Exploring a nanobody interface on a CENP-V/GFA domain protein

The starting design is a 113-residue nanobody set against a CENP-V/GFA domain-containing protein from Gammaproteobacteria. All the structures and binding outcomes here come from computation, and none has been measured.

Target sequence: MRYIGSCHCQKIKFACEFELKQPTICNCSYCTKRHTILHIVDEIKIYEGKKDLTSYTFNKMKGVHHFCKHCGIFIYSIPPEPIYPYAISLCTLDKCDWEHLPLFHFEGRSL

Starting nanobody: QVQLVESGGGLVQPGRSLRLSCAASGYDGSFALMAWYRQAPGKQRELVASILSSGRPMYADSVKGRFTISRDNGKNTVYLQMNSLKPEDTAVYYCNVLISKYWGQGTQVTVSS

Backbone model:
């Protein structure tokens, strides 16, 4: 299914196609401060505001988190291991009914 | 709590095949990603293959063309078909789901003449 998303200030607009299966909450030090619901996706396409993305890394450049430099909203990350290409925030997607699915609790603090 | 049970390992001669299975439980939904790792004696655990719920696979270079990962979404079960086995494939094989910290006991694969 194709989803459209944006940051709060609307400067960044993007699309992704995926099957909504496993909404994930992570308890790592970053995610604990930034409450987000994650999902793996194969692709993300930034239609607007690619220049307004900035990034954050804290594990020796292994994982990269991209967010809007103006409003601070997390958009997507590239994982430290190449087992999947991207993770996105389901909270930024229009018409995404992840709340009807069981949450997967990922123990990110153990990595 | 996720639980993982690997099976299908054994002792085989080079060039032969094995099929590994892993059943994952402890999550009411479907896993977006399932993967196989292996750990040879004295080495770090390494990714062998992964598969998304869409069926899109990804392989380590050392196993491309020889190994095939597959899954049964209805059972939360992942498989690894290992063909043309080599002595360097000798390891304990583990499955995992979305980089879970929970690991099973693994299944031993030994390839030797």
């Amino acid at each position: 299914m194709r989803y459209i998303g944006s940051c709060h200030c609307q400067k960044i607009k993007f699309a992704c196609e995926f099957e909504l299966k496993q909404p994930t909450i992570c308890n790592c030090s970053y995610c604990t401060k930034r409450h987000t619901i994650l999902h793996i996706v194969d692709e993300i396409k930034i239609y607007e505001g690619k220049k307004d993305l900035t990034s954050y890394t804290f594990n020796k450049m292994k994982g990269v988190h991209h967010f809007c430099k103006h409003c601070g909203i997390f958009i997507y990350s590239i994982p430290p291991e190449p087992i999947y290409p991207y993770a996105i925030s389901l909270c930024t997607l229009d018409k995404c009914d992840w709340e009807h699915l069981p949450l997967f609790h990922f123990e990110g603090r153990s990595l | 709590q996720v639980q993982l049970v690997e099976s299908g390992g054994g002792l085989v001669q080079p060039g032969r095949s094995l099929r590994l299975s892993c059943a994952a439980s402890g999550y009411d939904g479907s896993f977006a990603l399932m993967a196989w790792y292996r750990q040879a004696p004295g080495k770090q655990r390494e990714l062998v293959a992964s598969i998304l719920s869409s069926g899109r696979p990804m392989y380590a270079d050392s196993v491309k063309g020889r190994f095939t990962i597959s899954r049964d979404n209805g059972k939360n079960t992942v498989y690894l078909q290992m063909n043309s086995l080599k002595p360097e494939d000798t390891a304990v094989y583990y499955c995992n789901v979305l980089i879970s910290k929970y690991w099973g006991q693994g299944t031993q694969v030994t390839v030797s003449s």

Residues are numbered sequentially along each chain, with no antibody numbering scheme. The nanobody sits with all three of its binding loops on the target. In CDR1, Y27, D28, F31 and A32 cover the target's Q22, P102 and F104, with hydrogen bonds from Y27 to the P102 backbone and from the A32 backbone to Q22. L33 rests between the target's I40 and I83. In CDR2, S50 hydrogen-bonds to the target's I83 backbone, M58 lies against the same residue, and L52 and R56 meet the target's D42, the arginine through a salt bridge. In CDR3, L98 touches the target's I40 and K101 its S110. The framework adds V2 beside the target's F104 and L47 beside its I83.

Each round makes one or two replacements in the baseline, the highest-ranking design up to that point, and is compared with it.

1. What does A32E do in CDR1? Predicted affinity is about the same, so the baseline stays. The backbone hydrogen bond to the target's Q22 survives, while the longer side chain gives up its contact with Q22 for the target's H39 and I40. There seems to be room here, but filling it with glutamate brings no net benefit.

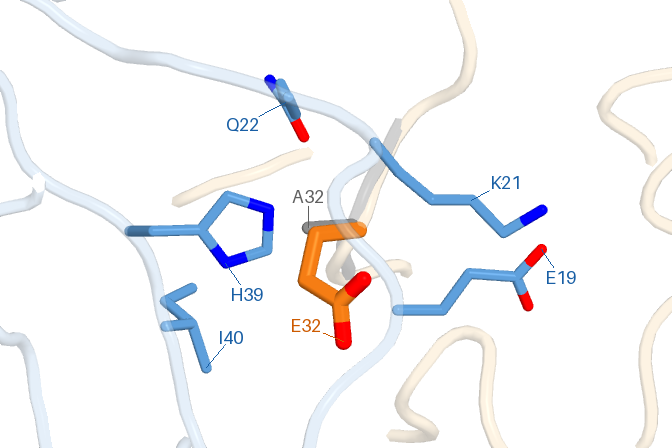
A32E near the target's Q22, H39 and I40, with the old side chain in gray, the new one in orange and target residues in blue. Each close-up shows one of several predicted models, with close polar atoms joined by dashes; a bond that most other predictions lack is treated as absent in the text.

2. How does G29Y/F31Y fare, with two new tyrosines in CDR1? It ranks worse and is dropped. G29 only grazes the target's P102, whereas F31 lies against the target's Q22 and F104. The variant cannot be placed reliably, so its contacts are unknown. Either the bulk at 29 or the extra hydroxyl at 31 could be responsible.

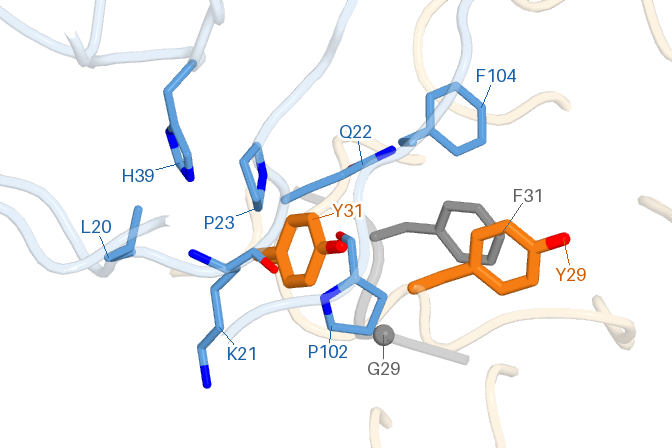
G29Y/F31Y laid onto the earlier design's pose, near the target's Q22, P102 and F104.

3. What about F31Q/S50P, spanning CDR1 and CDR2? Predicted affinity is lower, and the pair is set aside. Glutamine removes the aromatic ring beside the target's F104. Proline constrains the backbone and cannot donate a hydrogen bond, as S50 does to the target's I83. Both are plausible costs, but the binding mode is too uncertain to separate them.

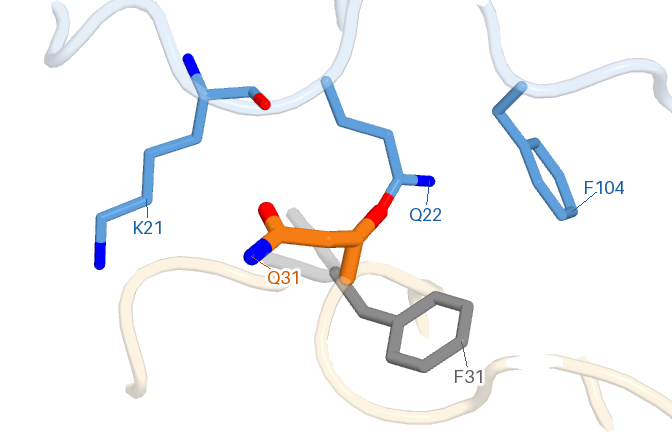
F31Q with the target's K21, Q22 and F104.

4. Does V97I make a difference in CDR3? The ranking hardly moves, and valine stays. One more carbon turns a marginal touch on the target's F104 into a proper contact. Elsewhere, binder S53 gains the target's K21 and binder L33 loses its I40, so the gains and losses may simply cancel.

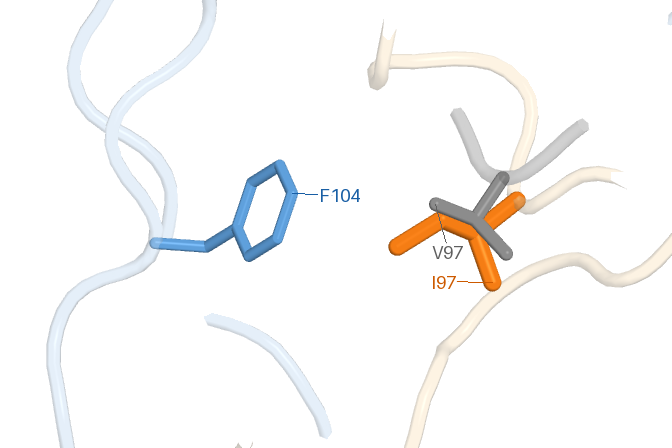
V97I beside the target's F104.

5. What comes of V97A/L98N in the same loop? The pair is computed to be unfavorable and is discarded. Alanine shortens a side chain that scarcely reaches the target's F104, and asparagine puts a polar amide where leucine meets the target's I40. No dependable complex emerges, though the loss of hydrophobic surface is a reasonable suspect.

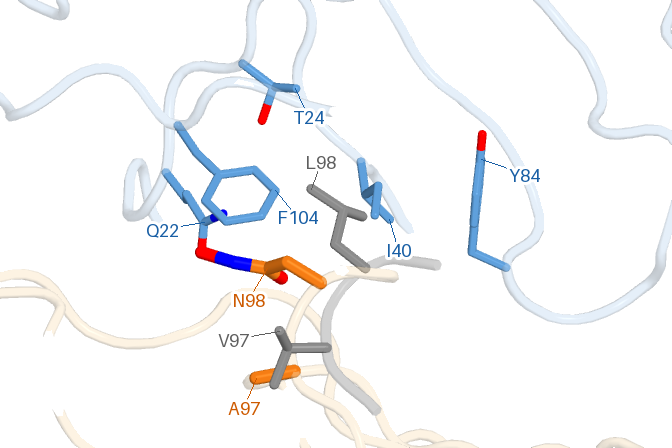
V97A/L98N with the target's I40, Y84 and F104.

6. How does the design respond to Y27D/R56I, in CDR1 and CDR2? It ranks worse, with an uncertain placement, and the baseline holds. Y27 spans the target's Q22, P102 and F104 and hydrogen-bonds to the P102 backbone, a reach that a short aspartate is unlikely to match. Isoleucine, meanwhile, cannot form the salt bridge that R56 makes with the target's D42. Either loss could matter.

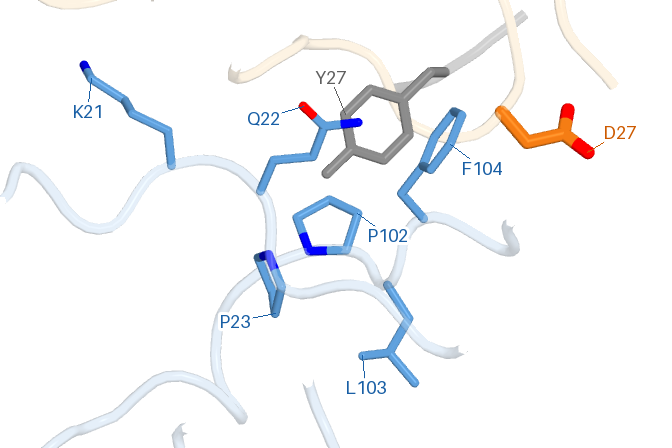
Y27D laid onto the earlier design's pose, near the target's Q22, P102 and F104.

7. What happens with S30A/Y102H, in CDR1 and CDR3? Predicted affinity is essentially unchanged, and neither is kept. Alanine settles against the target's K21, which serine only brushes. Binder Y102 is at the fringe of the target's E107, and histidine makes no consistent contact. Binder S54 also gains a hydrogen bond to the target's D42. Both replaced positions look peripheral.

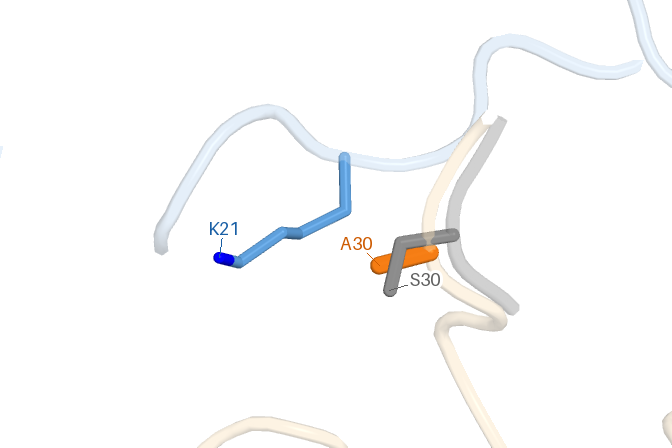
S30A beside the target's K21.

8. Where does Y27G/L33F leave CDR1? Predicted affinity is lower, so the baseline stands. Glycine removes the tyrosine that covers the target's Q22, P102 and F104, while phenylalanine brings a rigid ring to the leucine's place between the target's I40 and I83. With no trustworthy structure, lost contact at 27 cannot be told apart from crowding at 33.

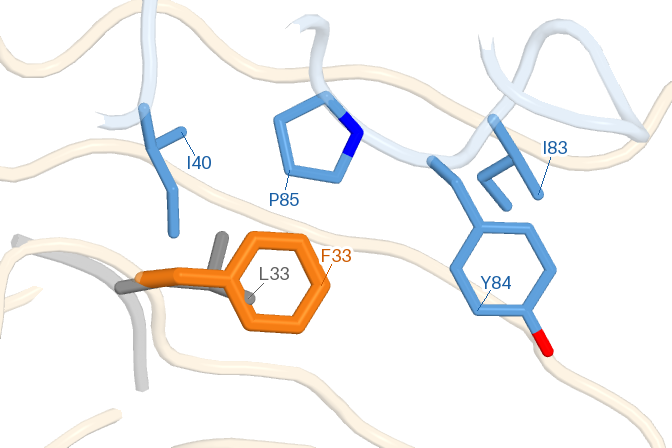
L33F with the target's I40, I83, Y84 and P85.

9. What is the effect of A32G, which removes one methyl group from CDR1? It is computed to be unfavorable and is not kept. The alanine rests against the target's Q22 and holds it through a backbone hydrogen bond. Glycine could in principle keep that bond, but the complex is no longer well defined. The methyl probably helps through contact, by steadying the loop, or both.

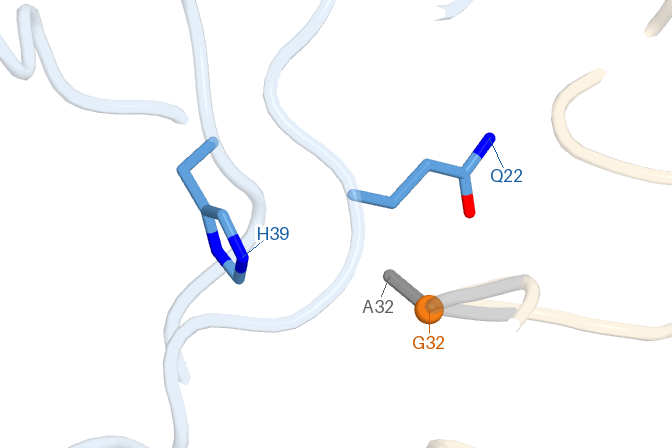
A32G near the target's Q22 and H39.

10. And G29L, a single replacement in CDR1? This variant ranks worse and is left behind, its position on the target unresolved. Since G29 hardly reaches the target's P102, lost contact is an unlikely cause. The loop may need glycine's backbone freedom or lack room for a side chain, which would also fit round 2.

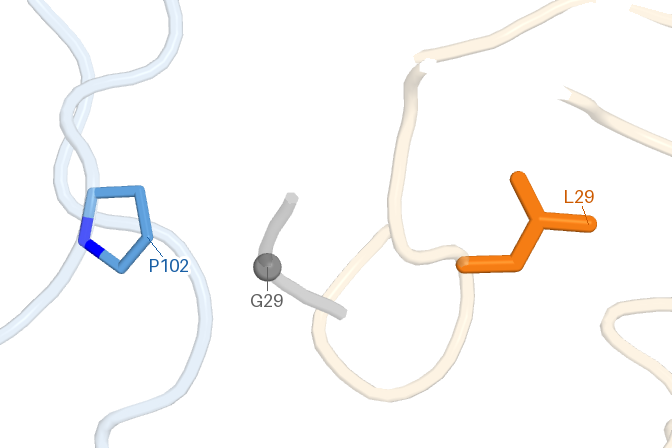
G29L laid onto the earlier design's pose, beside the target's P102.

11. What does S53W/M58Y do to CDR2? Predicted affinity is higher, and the pair becomes the baseline. Serine is almost out of reach of the target's E19 and K21, but tryptophan lies against both. Its broad ring plausibly suits the carbon stems of these charged side chains. At 58, methionine's contact with the target's I83 gives way to a light touch of tyrosine on its P82. The contacts point toward tryptophan, but the result belongs to the pair.

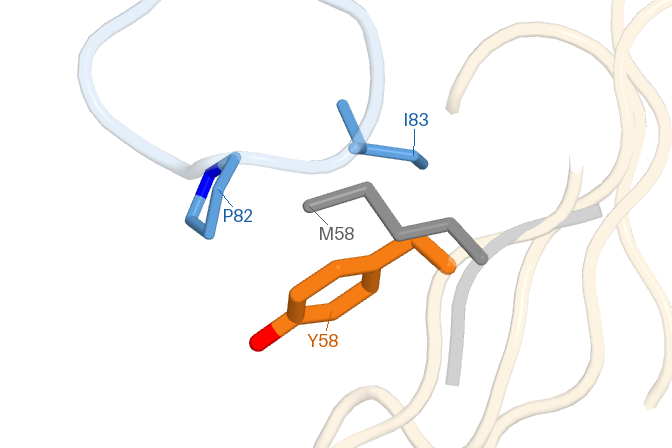
M58Y near the target's P82 and I83.

12. How does I99M/S100F play out in CDR3? It ranks better, and both replacements are carried forward. In the baseline, I99 touches the target's I83, F106 and L111, while S100 only skims its F104 and F106. Now methionine meets F104, and phenylalanine takes over F106 and L111, so two nonpolar side chains share this hydrophobic patch. Binder K101 also gains a salt bridge to the target's E107, and binder L52 reaches its I40. Fuller coverage of the patch is a likely reason, though neither replacement is tested alone.

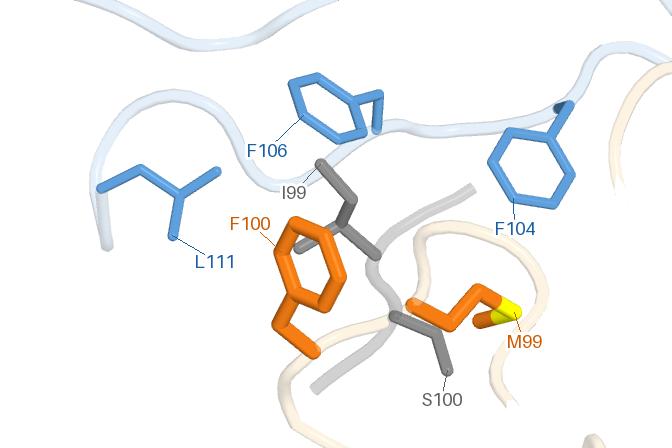
I99M/S100F with the target's F104, F106 and L111, the old binder laid onto the new pose.

13. What follows from G29D/L52D, an aspartate each in CDR1 and CDR2? Predicted affinity is far lower, and both are rejected. No reliable binding mode is found. L52 lies against the target's I40 and D42, so aspartate would put a negative charge beside a hydrophobic residue and another acid. The pair also removes the glycine near the target's P102, whose replacement alone is costly in round 10.

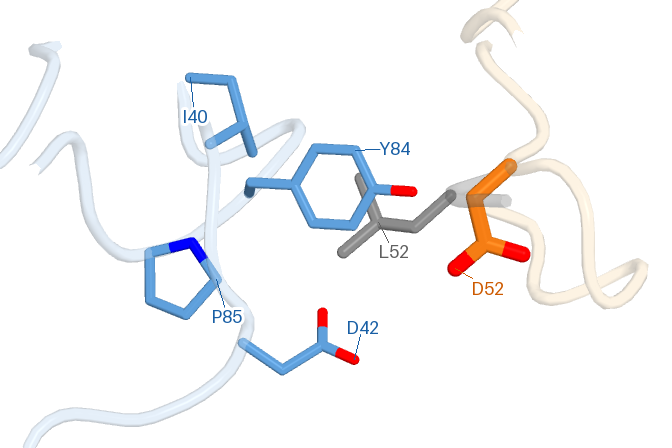
L52D with the target's I40, D42, Y84 and P85.

14. What about L52F/S54N, both in CDR2? The pair is computed to be strongly unfavorable, and the baseline is unchanged. Phenylalanine keeps leucine's contacts with the target's I40 and D42 and adds its V41, Y84 and P85. Asparagine loses the hydrogen bond from S54 to the target's D42, although binder R56 gains a salt bridge there, and binder Y58 leaves the target's P82. These contacts do not readily explain so large a drop. A wider footprint need not mean a better fit.

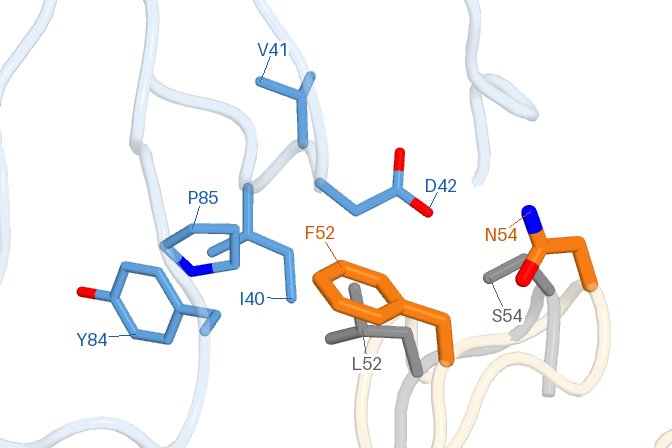
L52F/S54N with the target's I40, V41, D42, Y84 and P85.

15. What happens when W53S/Y58M restores the original CDR2 residues? The design ranks far worse, so tryptophan and tyrosine stay. Serine retains the target's K21 but loses its E19, and methionine only grazes its I83 where tyrosine rests on its P82. Binder L33 and S50 also lose close contact with the target's I83, and binder L52 with its I40. The aromatic pair seems to help seat the neighboring residues too.

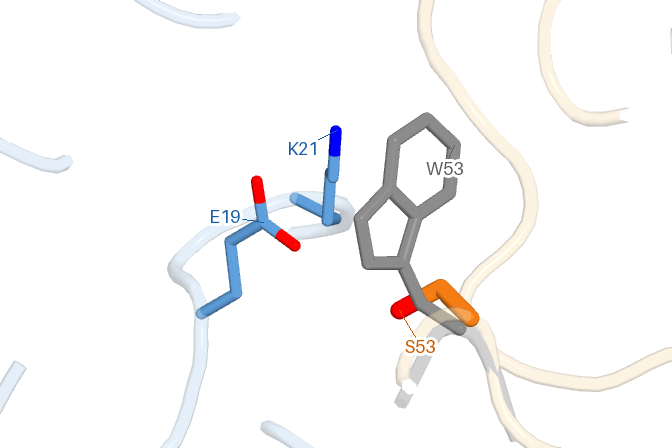
W53S beside the target's E19 and K21.

16. How does A32L/S50G fare across CDR1 and CDR2? Predicted affinity is lower, and the pair is not adopted. Leucine keeps the hold on the target's Q22 and adds its H39 and I40, but glycine abandons serine's hydrogen bond and contact with the target's I83. Despite gains at binder Y58 and M99, CDR1 loosens: Y27 loses the target's Q22, F31 its F104 and L33 its I40. The leucine may be too large, or the missing serine may account for the decline.

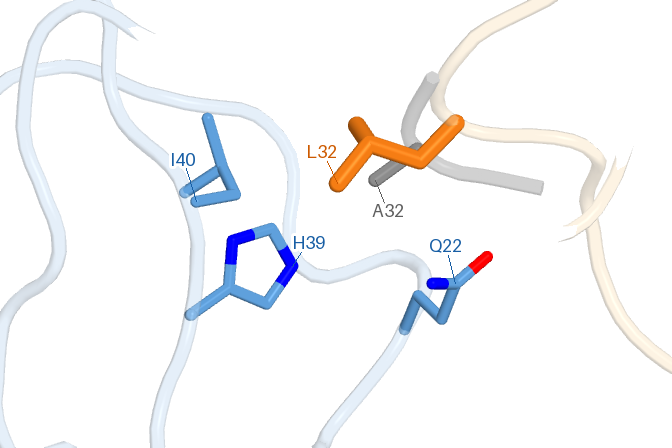
A32L with the target's Q22, H39 and I40.

17. What does A32V do at that CDR1 position? It is computed to be favorable and joins the baseline. Valine preserves both the backbone hydrogen bond and the side-chain contact with the target's Q22, while also reaching its I40. Binder D28 gains contact with the target's P102. Given that glycine ranks worse and glutamate makes no difference on the starting design, a compact nonpolar side chain seems to suit this spot.

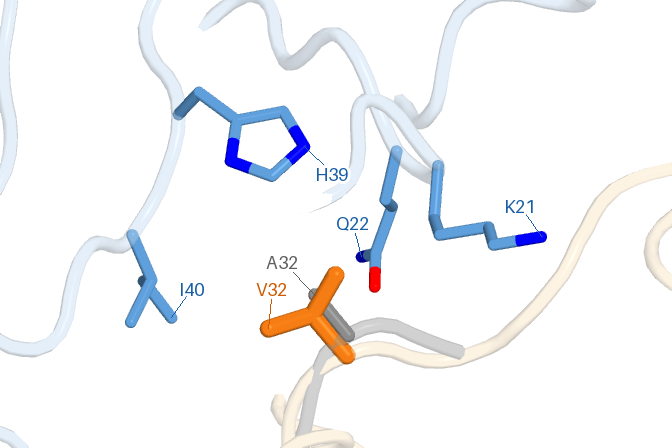
A32V with the target's K21, Q22, H39 and I40.

18. What is the effect of L33D/L52E, in CDR1 and CDR2? The variant ranks far worse and is discarded, with no credible placement on the target. L33 covers the target's I40, I83 and Y84, and L52 its I40 and P85. Carboxylates here would have to shed water against a largely nonpolar surface close to the target's acidic D42, which probably explains the penalty.

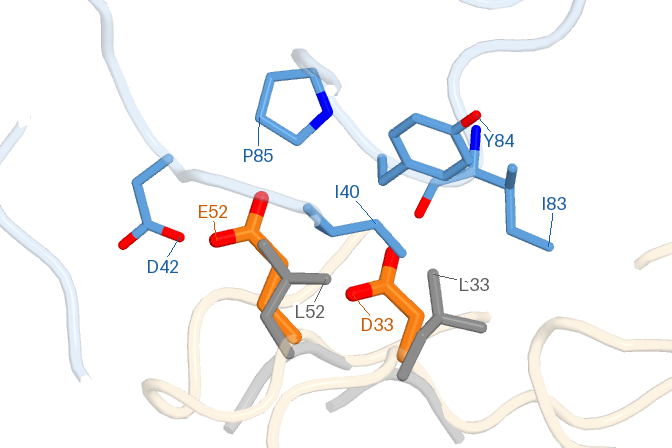
L33D/L52E laid onto the earlier design's pose, near the target's I40, D42, I83, Y84 and P85.

19. How does S50L/R56H turn out in CDR2? Predicted affinity is much lower, so the baseline remains. Leucine trades serine's hydrogen bond to the target's I83 backbone for contact with its Y84 and P85. Histidine touches the target's D42 but lacks arginine's hydrogen bond to that backbone and its contact with P85. New contacts appear elsewhere, yet binder L33 loses the target's I83 and Y84, and binder L52 its I40. The added surface apparently cannot make up for the lost bonds and displaced leucines.

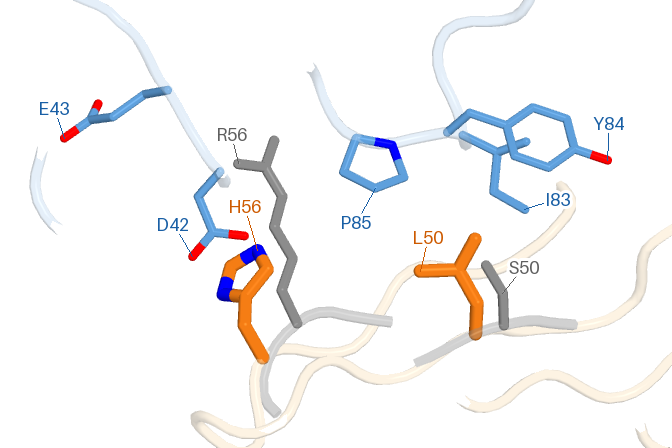
S50L/R56H with the target's D42, I83, Y84 and P85.

The best design overall comes from round 17 and carries A32V/S53W/M58Y/I99M/S100F. Its predicted affinity is far higher than that of the start, and its interface is modelled with confidence.

Final nanobody: QVQLVESGGGLVQPGRSLRLSCAASGYDGSFVLMAWYRQAPGKQRELVASILWSGRPYYADSVKGRFTISRDNGKNTVYLQMNSLKPEDTAVYYCNVLMFKYWGQGTQVTVSS

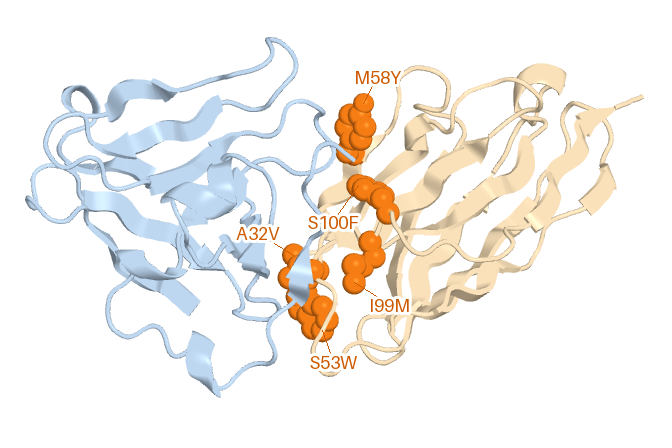
The whole final complex, with the target in pale blue, the binder in pale orange and side chains that differ from the start as orange spheres.

What does this target want from a binder? The predictions favor nonpolar coverage of two regions. One centers on the target's I40 strand and I83 to P85 loop, met by a compact valine at binder position 32 and leucines at 33 and 52. The other runs from the target's P102 through F104 and F106 to L111, met by aromatic Y27 and F31 in CDR1 and hydrophobic L98, M99 and F100 in CDR3. Alongside these, the predictions favor the aromatic pair W53 and Y58, the first against the target's E19 and K21 and the second on its P82.

They also favor keeping the hydrogen bonds: binder Y27 to the target's P102 backbone, the V32 backbone to its Q22, a small polar S50 to its I83 backbone, and S54 and R56 to its D42. The clearest things to avoid are replacing the glycine at 29 and introducing one at 32. Acids at 33 or 52, phenylalanine at either, and replacements of Y27, F31, S50 or R56 also accompany lower predicted affinity, though that evidence comes entirely from paired replacements.